# Mutations in a minibinder against an Oenococcus oeni aminoacyltransferase

A phenylalanine in a loop of the Oenococcus oeni aminoacyltransferase marked one side of the site addressed by a 70-residue minibinder. All structures and outcomes described here were predicted by a model, and none was measured experimentally.

Target sequence: NKDVELVNLNEDEYNRFEQKNPKGSFYQSVLQKKYYEDSHQDSYLLGVKEKNEVLLTALMRKIKSHTGDVYEIVGGPLVDFENNNQIIAFFLKELHKYLKKKHAYYLRIVPNEKTQRVEN

Starting binder: DDDDDDEVLRYLLLINDDDDVIIVFITVRGGTPTLEVFIDDDDDVVETYPYVVPFEGLSSVLRAVRRRLR

Predicted complex (target, then binder):
């Protein structure tokens, strides 16, 4: 509502955000989207915008199967999970609504969260 | 697998929306989290399970995973 929305981004908008995000993943790059295109897989460059400012991006692909359509984000969304709980919640809520309209079976997200060895 | 009992952590996170409850299944295997959300749900049944977990829980879950891993 209030100027926050989930939208499809063009490649230029997506790349500008990716360059600013130090936790980038190859699996969230425009090159990965071209790989999906070459493999004949639908894919989507998604963003959460507030007043034209991109706050979060995600490259999502559609996996068609006989059991239903599965949507997948690997290495994303591109966002700082430590400081953006409200934006991430908004993203998941809006994406859930979007995927319900597409009659998706489920959504899988593998965040780009690299582990640090912490012994207890 | 060799040591999956200690290496697989499962969390259930609920995100409430006015019209919907989103159930997020978080599975951590070998330090790598995977979030799964099943889209095909029954809205009438959702109102029967009023667990409200603030979304701040997601970052806490991810932080705990980082602290526990080798």
């Amino acid at each position: 509502n209030k100027d926050v929305e989930l939208v499809n981004l063009n490649e230029d908008e997506y790349n500008r955000f990716e360059q600013k995000n130090p936790k980038g993943s190859f699996y969230q790059s425009v090159l990965q989207k071209k790989y999906y295109e070459d493999s004949h897989q639908d894919s989507y460059l998604l963003g959460v915008k507030e007043k034209n400012e991109v706050l979060l991006t995600a490259l999502m692909r559609k996996i068609k199967s006989h059991t239903g359509d599965v949507y997948e984000i690997v290495g994303g969304p591109l966002v700082d999970f430590e400081n953006n709980n409200q934006i991430i919640a908004f993203f998941l809520k809006e994406l859930h609504k979007y995927l319900k309209k597409k009659h998706a079976y489920y959504l899988r997200i593998v965040p780009n969260e690299k582990t640090q060895r912490v012994e207890n | 697998d060799d040591d999956d009992d200690d290496e697989v952590l499962r969390y259930l996170l609920l995100i409430n929306d006015d019209d919907d409850v989103i159930i997020v299944f978080i599975t951590v295997r070998g330090g790598t989290p995977t979030l799964e959300v099943f889209i095909d749900d029954d809205d009438d049944v959702v109102e029967t399970y009023p667990y409200v977990v603030p979304f701040e829980g997601l970052s806490s879950v991810l932080r705990a995973v980082r602290r526990r891993l080798r």

Residues numbered up to 70 belong to the binder, and all higher numbers to the target. Initially, the binder's third strand paired with the target backbone from Y105 to I109, while its helix lay against that phenylalanine, F81, and the target helix bearing N85, I88 and A89. Each step mutated the incumbent, the best design so far.

## Step 1: L35I, V37I, F38I, R66L

L35 and V37 paired with I109 and L107, F38 rested on Y105 and Y106, and R66 grazed K114, Q116 and V118. On a quick pass, the mutations seemed to help predicted binding and were carried forward. The pose shifted: I35 and I37 kept their backbone bonds and added packing on their partners, L66 reached F81 and E113, and I38 made only light contact. Strand-favoring isoleucines and a nonpolar neighbor for F81 may both have contributed.

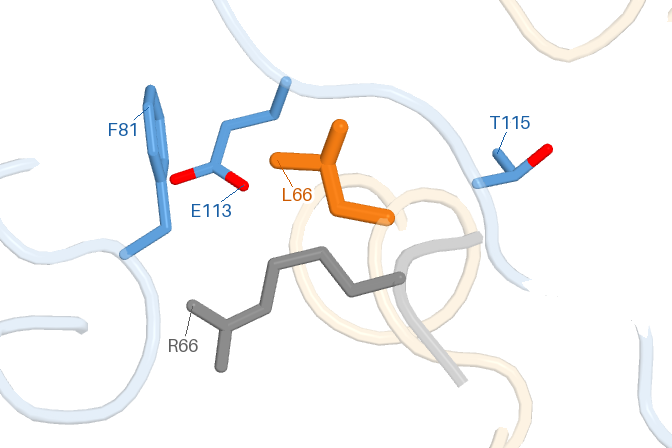
R66L near F81, E113 and T115, with the old binder overlaid on the new pose (old side chain gray, new orange, target residues blue). These views use one predicted model apiece and draw its polar contacts as dashes; only those that persist from model to model count as bonds in the text.

## Step 2: T32I, P33L, R63A

T32 brushed V110 and K114, P33 lay on P111, and R63 formed a salt bridge and hydrogen bond with E82. For modelled binding, the set was beneficial, and it was retained. I32 packed against E113 and K114, A63 met F81, and L33 kept P111 while hydrogen-bonding to N112 through its backbone. Replacing proline frees an amide hydrogen, which perhaps helped offset the lost salt bridge.

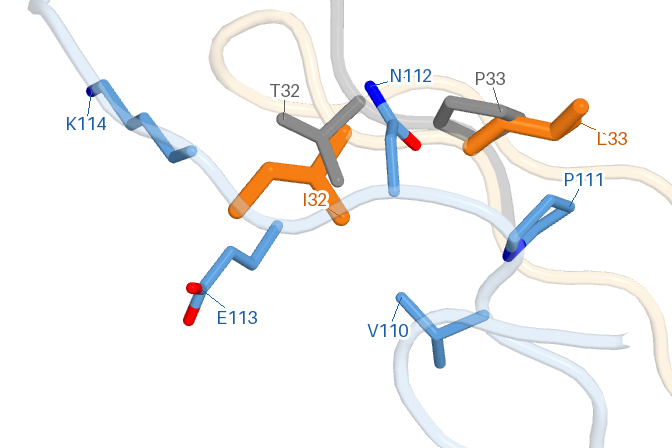
P33L and T32I beside target residues V110 to K114.

## Step 3: G30F, I35S, S60T, R67Q

G30 skimmed K114 and Q116, I35 contacted I109 and P111, S60 hydrogen-bonded to N85, and R67 paired with E82. Set against the incumbent, the variant was far inferior in predicted binding. No reliable pose emerged. Losing a hydrophobic strand residue and a salt bridge together was a plausible cause.

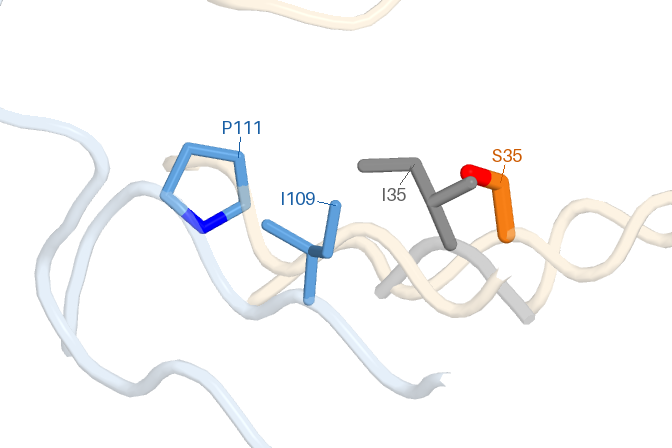
I35S near I109 and P111, with the variant overlaid on the earlier pose.

## Step 4: V21E, I38F, D40N

V21 had no stable contact, I38 grazed H96, Y105 and Y106, and D40 packed and backbone-paired with Y105. At first reading, the mutations hurt computed binding. E21 stayed unengaged, F38 packed on Y106, and N40 bonded to the A104 backbone instead. The restored aromatic contact may not have compensated for the lost pairing with Y105.

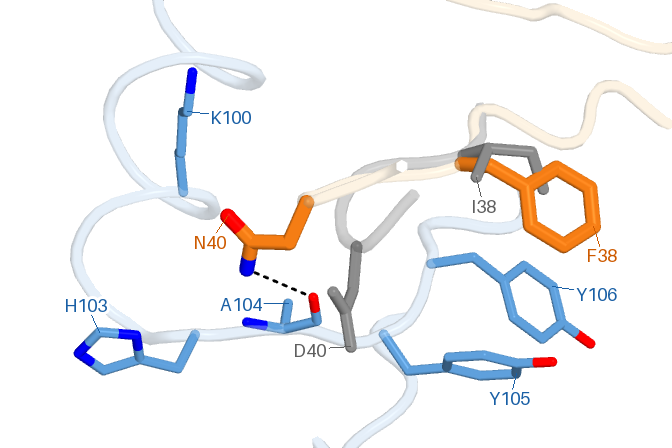
D40N and I38F near K100, A104, Y105 and Y106.

## Step 5: E7H, D20E, I35L, R70E

E7 lacked a partner, D20 brushed K100, I35 lay on I109 and P111, and R70 formed a salt bridge with E82. These mutations were predicted to harm binding. E20 gained a salt bridge with K100, but L35 lost P111, and neither H7 nor E70 engaged the target. The charge reversal near acidic E82 may have contributed.

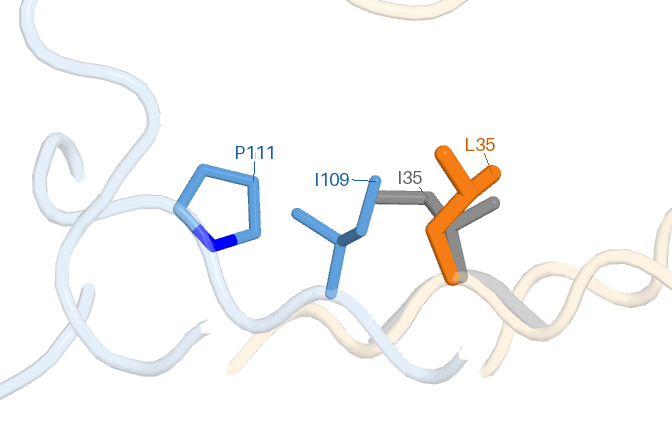
I35L beside I109 and P111.

## Step 6: F55Y, E56D, L62V

F55 covered A89, L92 and K93, E56 touched A89 and bonded through its backbone to N85, and L62 lay on F81. The variant's modelled binding was inferior to the incumbent's. Y55 and V62 kept their partners, but D56 only grazed N85 and A89, and L58 left L92. The shorter side chains possibly loosened the helix contact.

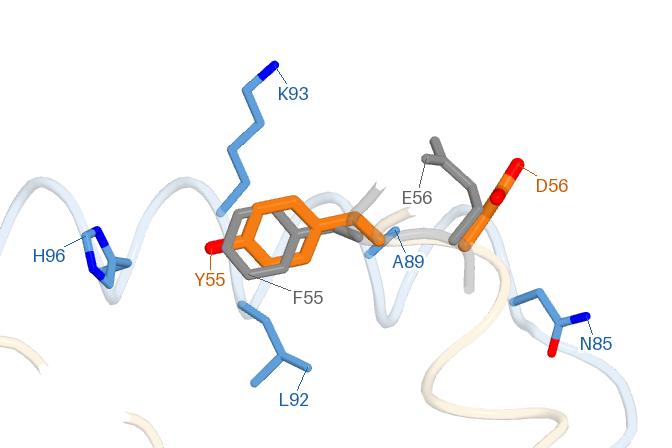
F55Y and E56D against N85, A89, L92, K93 and H96.

## Step 7: F55L, A64S

F55 again started on A89, L92 and K93, while A64 made no lasting contact. On a quick pass, the pair seemed to weaken predicted binding. S64 remained free, and L55 lost L92, although I37 picked it up. Leucine probably covered this helical surface less fully than a phenyl ring.

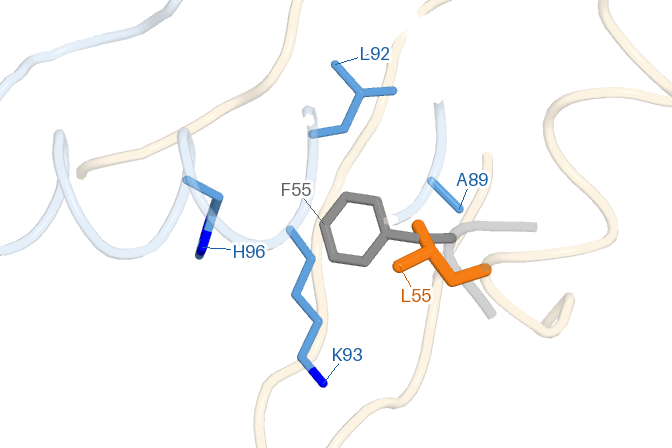
F55L near A89, L92, K93 and H96.

## Step 8: F55Y, E56Q, A63S, L66A

F55 and E56 lay along the target helix, A63 touched F81, and L66 spanned F81 and P111. For computed binding, the combination was harmful. Y55 and Q56 preserved their contacts and S63 bonded to the F81 backbone, but A66 touched nothing consistently. Reduced hydrophobic cover on F81 was the likeliest explanation.

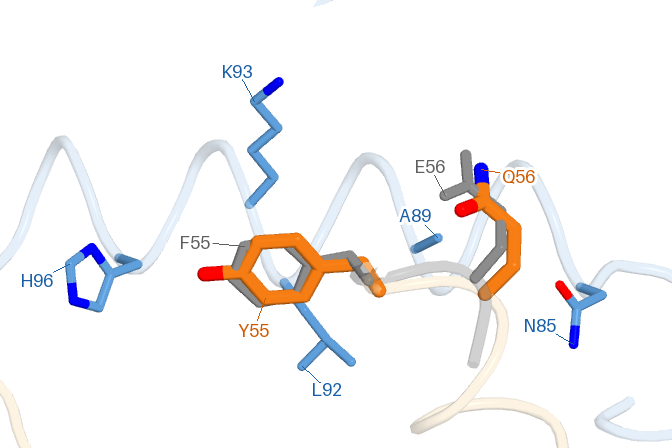
F55Y and E56Q near N85, A89, L92, K93 and H96.

## Step 9: E7M, D20N, F55I

E7 was unengaged, D20 lay just within reach of K100, and F55 packed on A89, L92 and K93. Compared with the incumbent, the variant was predicted to bind less well. M7 and N20 found no partner, and I55 missed L92, as leucine had. This again suggested that an aliphatic side chain could not replace the ring.

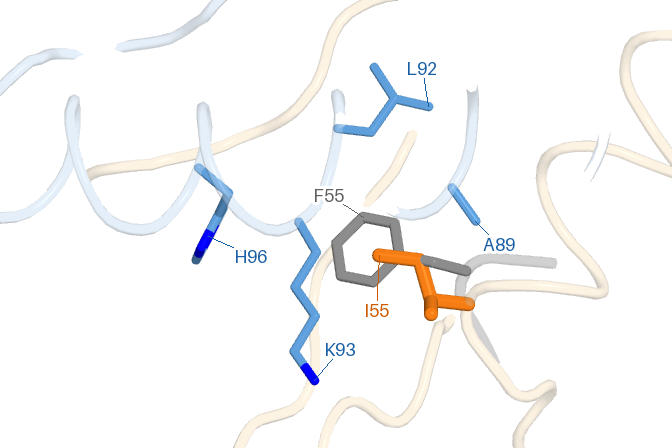
F55I near A89, L92, K93 and H96.

## Step 10: I22F, I32R, I35V, S60P

I22 rested on H96, I32 on E113 and K114, and I35 on I109 and P111, while S60 bonded to N85. At first reading, the set greatly hurt modelled binding. In a shifted pose, F22 kept H96, R32 moved to V110, V35 retained only its backbone bond, and P60 lost N85. Proline may have distorted the helix, compounding the thinner strand packing.

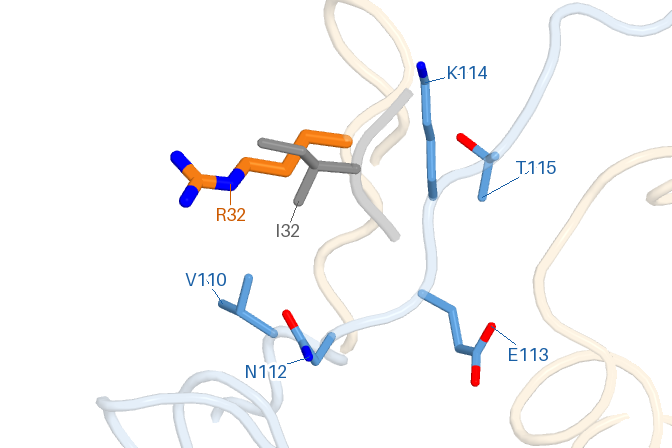
I32R among V110, N112, E113, K114 and T115.

## Step 11: S59N, L66A, R67S

S59 nestled against N85, I88 and A89, hydrogen-bonding to N85; L66 covered F81 and P111; R67 paired with E82. The mutations were detrimental to predicted binding. N59 kept only N85, A66 merely brushed T115, and S67 lost the salt bridge. All three removed contacts, so the cost may have been shared.

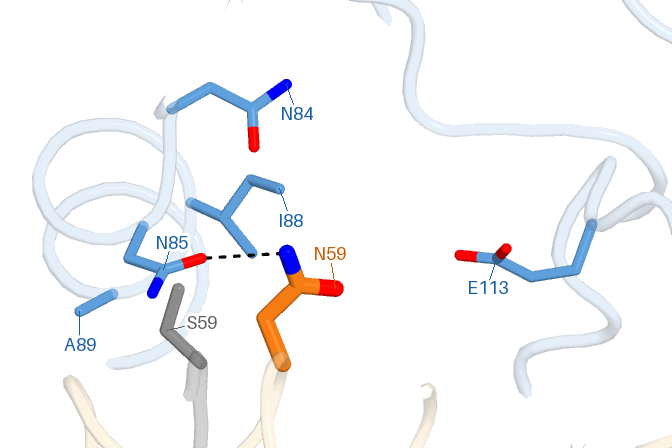
S59N near N85, I88 and A89.

## Step 12: D5S, E7D, E36P, S59W

D5 and E7 had no steady partners, E36 packed on Y106 and formed a salt bridge with R108, and S59 faced N85, I88 and A89. Against the incumbent, computed binding was far inferior. The model could not place the binder confidently. Proline probably disturbed the pairing strand, and tryptophan may have been too large between the helices.

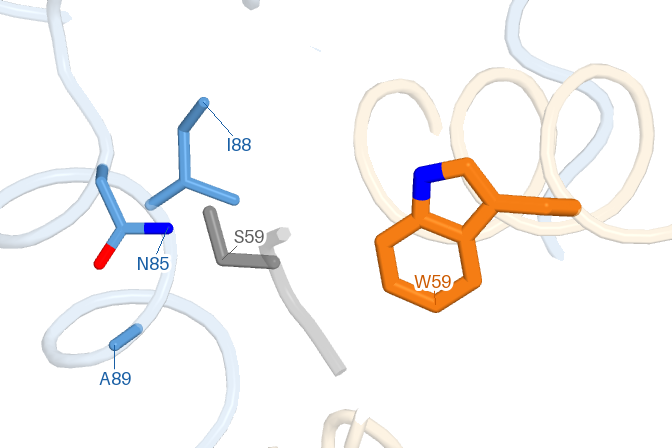
S59W near N85, I88 and A89, with the variant overlaid on the earlier pose.

## Step 13: D17E, D40E, L62K, L66W

D17 formed a salt bridge with K93, D40 paired with Y105, and both leucines packed on F81. On a quick pass, the mutations seemed to hurt predicted binding severely. No dependable pose was obtained. Placing a charge and a bulky ring against F81 may have disrupted that hydrophobic patch.

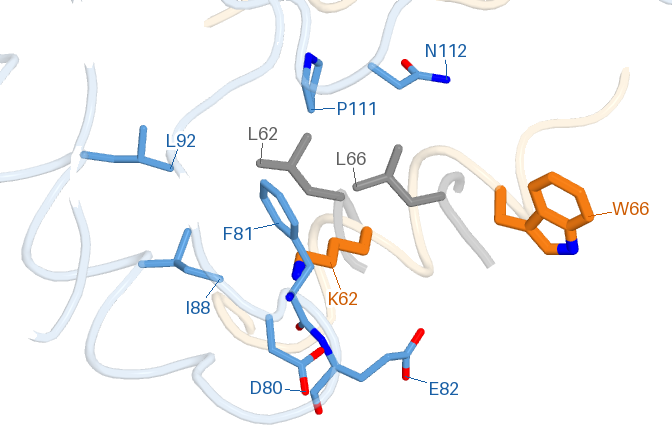
L66W and L62K around F81, I88, L92 and P111, with the variant overlaid on the earlier pose.

## Step 14: D6Q, G30D, G31I, E56S

D6 was free, G30 skimmed K114 and Q116, G31 bonded to N112, and E56 contacted N85 and A89. For modelled binding, the set was very harmful. Q6 and D30 were unengaged, I31 traded the N112 bond for packing on K114, and S56 only grazed its partners. The loop may have needed glycine's conformational freedom, though the shortened residue 56 was also suspect.

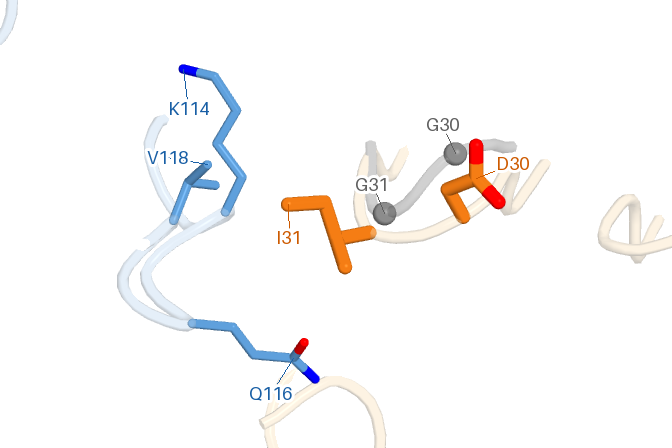
G31I and G30D near K114, Q116 and V118.

## Step 15: E7R, I39P, S59Q

E7 had no partner, I39 packed on L99, K100, A104 and Y106 while pairing with Y105, and S59 lay against N85, I88 and A89. The variant fell far below the incumbent in predicted binding. Its pose was unresolved. Proline cannot donate a backbone hydrogen bond, and glutamine may have crowded the target helix.

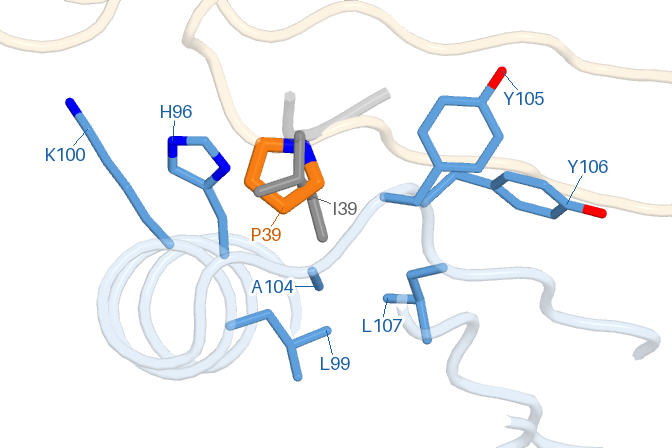
I39P near L99, K100, A104, Y105 and Y106.

## Step 16: E36D, S59A

E36 engaged Y106 and R108, and S59 both packed on the target helix and hydrogen-bonded to N85. At first reading, the pair helped computed binding, and the variant became the incumbent. D36 kept Y106 and the R108 salt bridge, while A59 packed on N85, I88 and A89 without serine's hydrogen bonds. No contact was gained to explain the result, although alanine's small size and helix preference may have contributed.

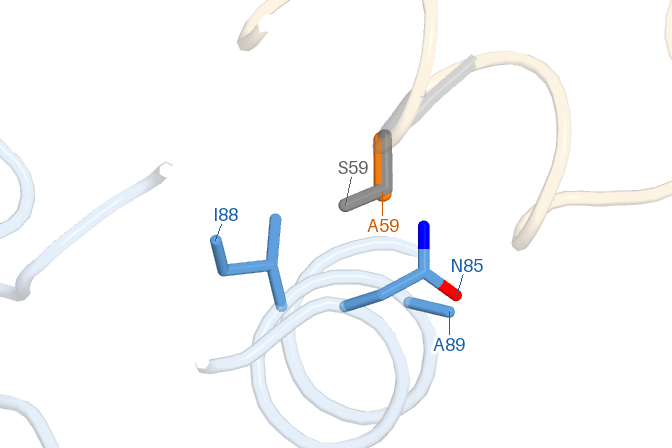
S59A against N85, I88 and A89.

## Step 17: I39P, D40N

I39 sat among L99, K100, A104 and Y106, and both it and D40 backbone-paired with Y105. These mutations were predicted to be strongly detrimental to binding. P39 made only glancing contacts and N40 no stable ones, while G31 and L33 lost their bonds to N112. Losing the anchor at one end of the strand apparently loosened the other.

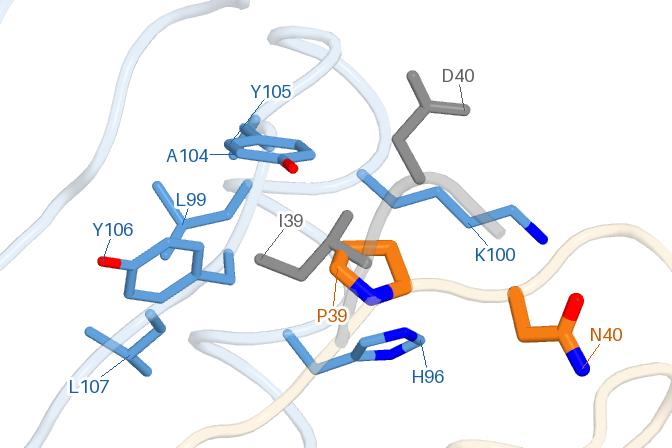
I39P and D40N near L99, K100, A104, Y105 and Y106.

## The resulting design and the target's preferences

The best design combined steps 1, 2 and 16. It had a confidently modelled interface and was predicted to bind far better than the start.

Final binder: DDDDDDEVLRYLLLINDDDDVIIVFITVRGGILTIDIIIDDDDDVVETYPYVVPFEGLASVLAAVLRRLR

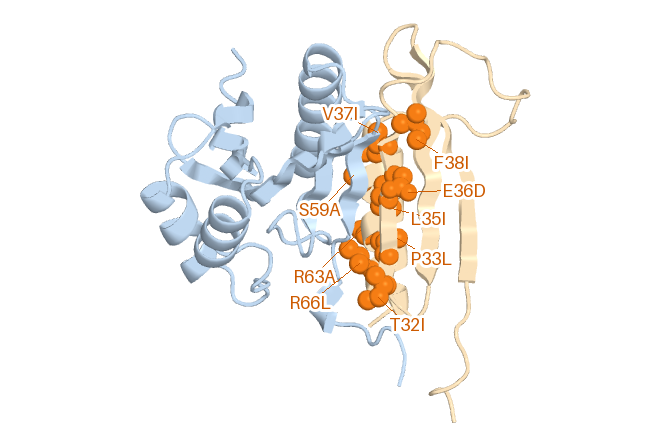
The final complex, with the target pale blue, the binder pale orange and side chains differing from the start as orange spheres.

Because mutations came in groups, individual preferences remained inferences. The predictions favored unbroken backbone pairing with Y105, L107 and I109, with isoleucine at binder positions 35, 37 and 39, aspartate at 40, and backbone bonds from G31 and L33 to N112. On the helix, they favored phenylalanine at 55 over L92, a small residue at 59, and nonpolar L62, A63 and L66 around F81. Complementary charges completed the interface: D17 with K93, D20 with K100, D36 with R108, and R67 with E82.

The predictions disfavored variants with proline at 36, 39 or 60, larger side chains at 59, aliphatic replacements at 55, shortened residues at 56 or 66, a charge at 62, or loss of the glycines at 30 and 31.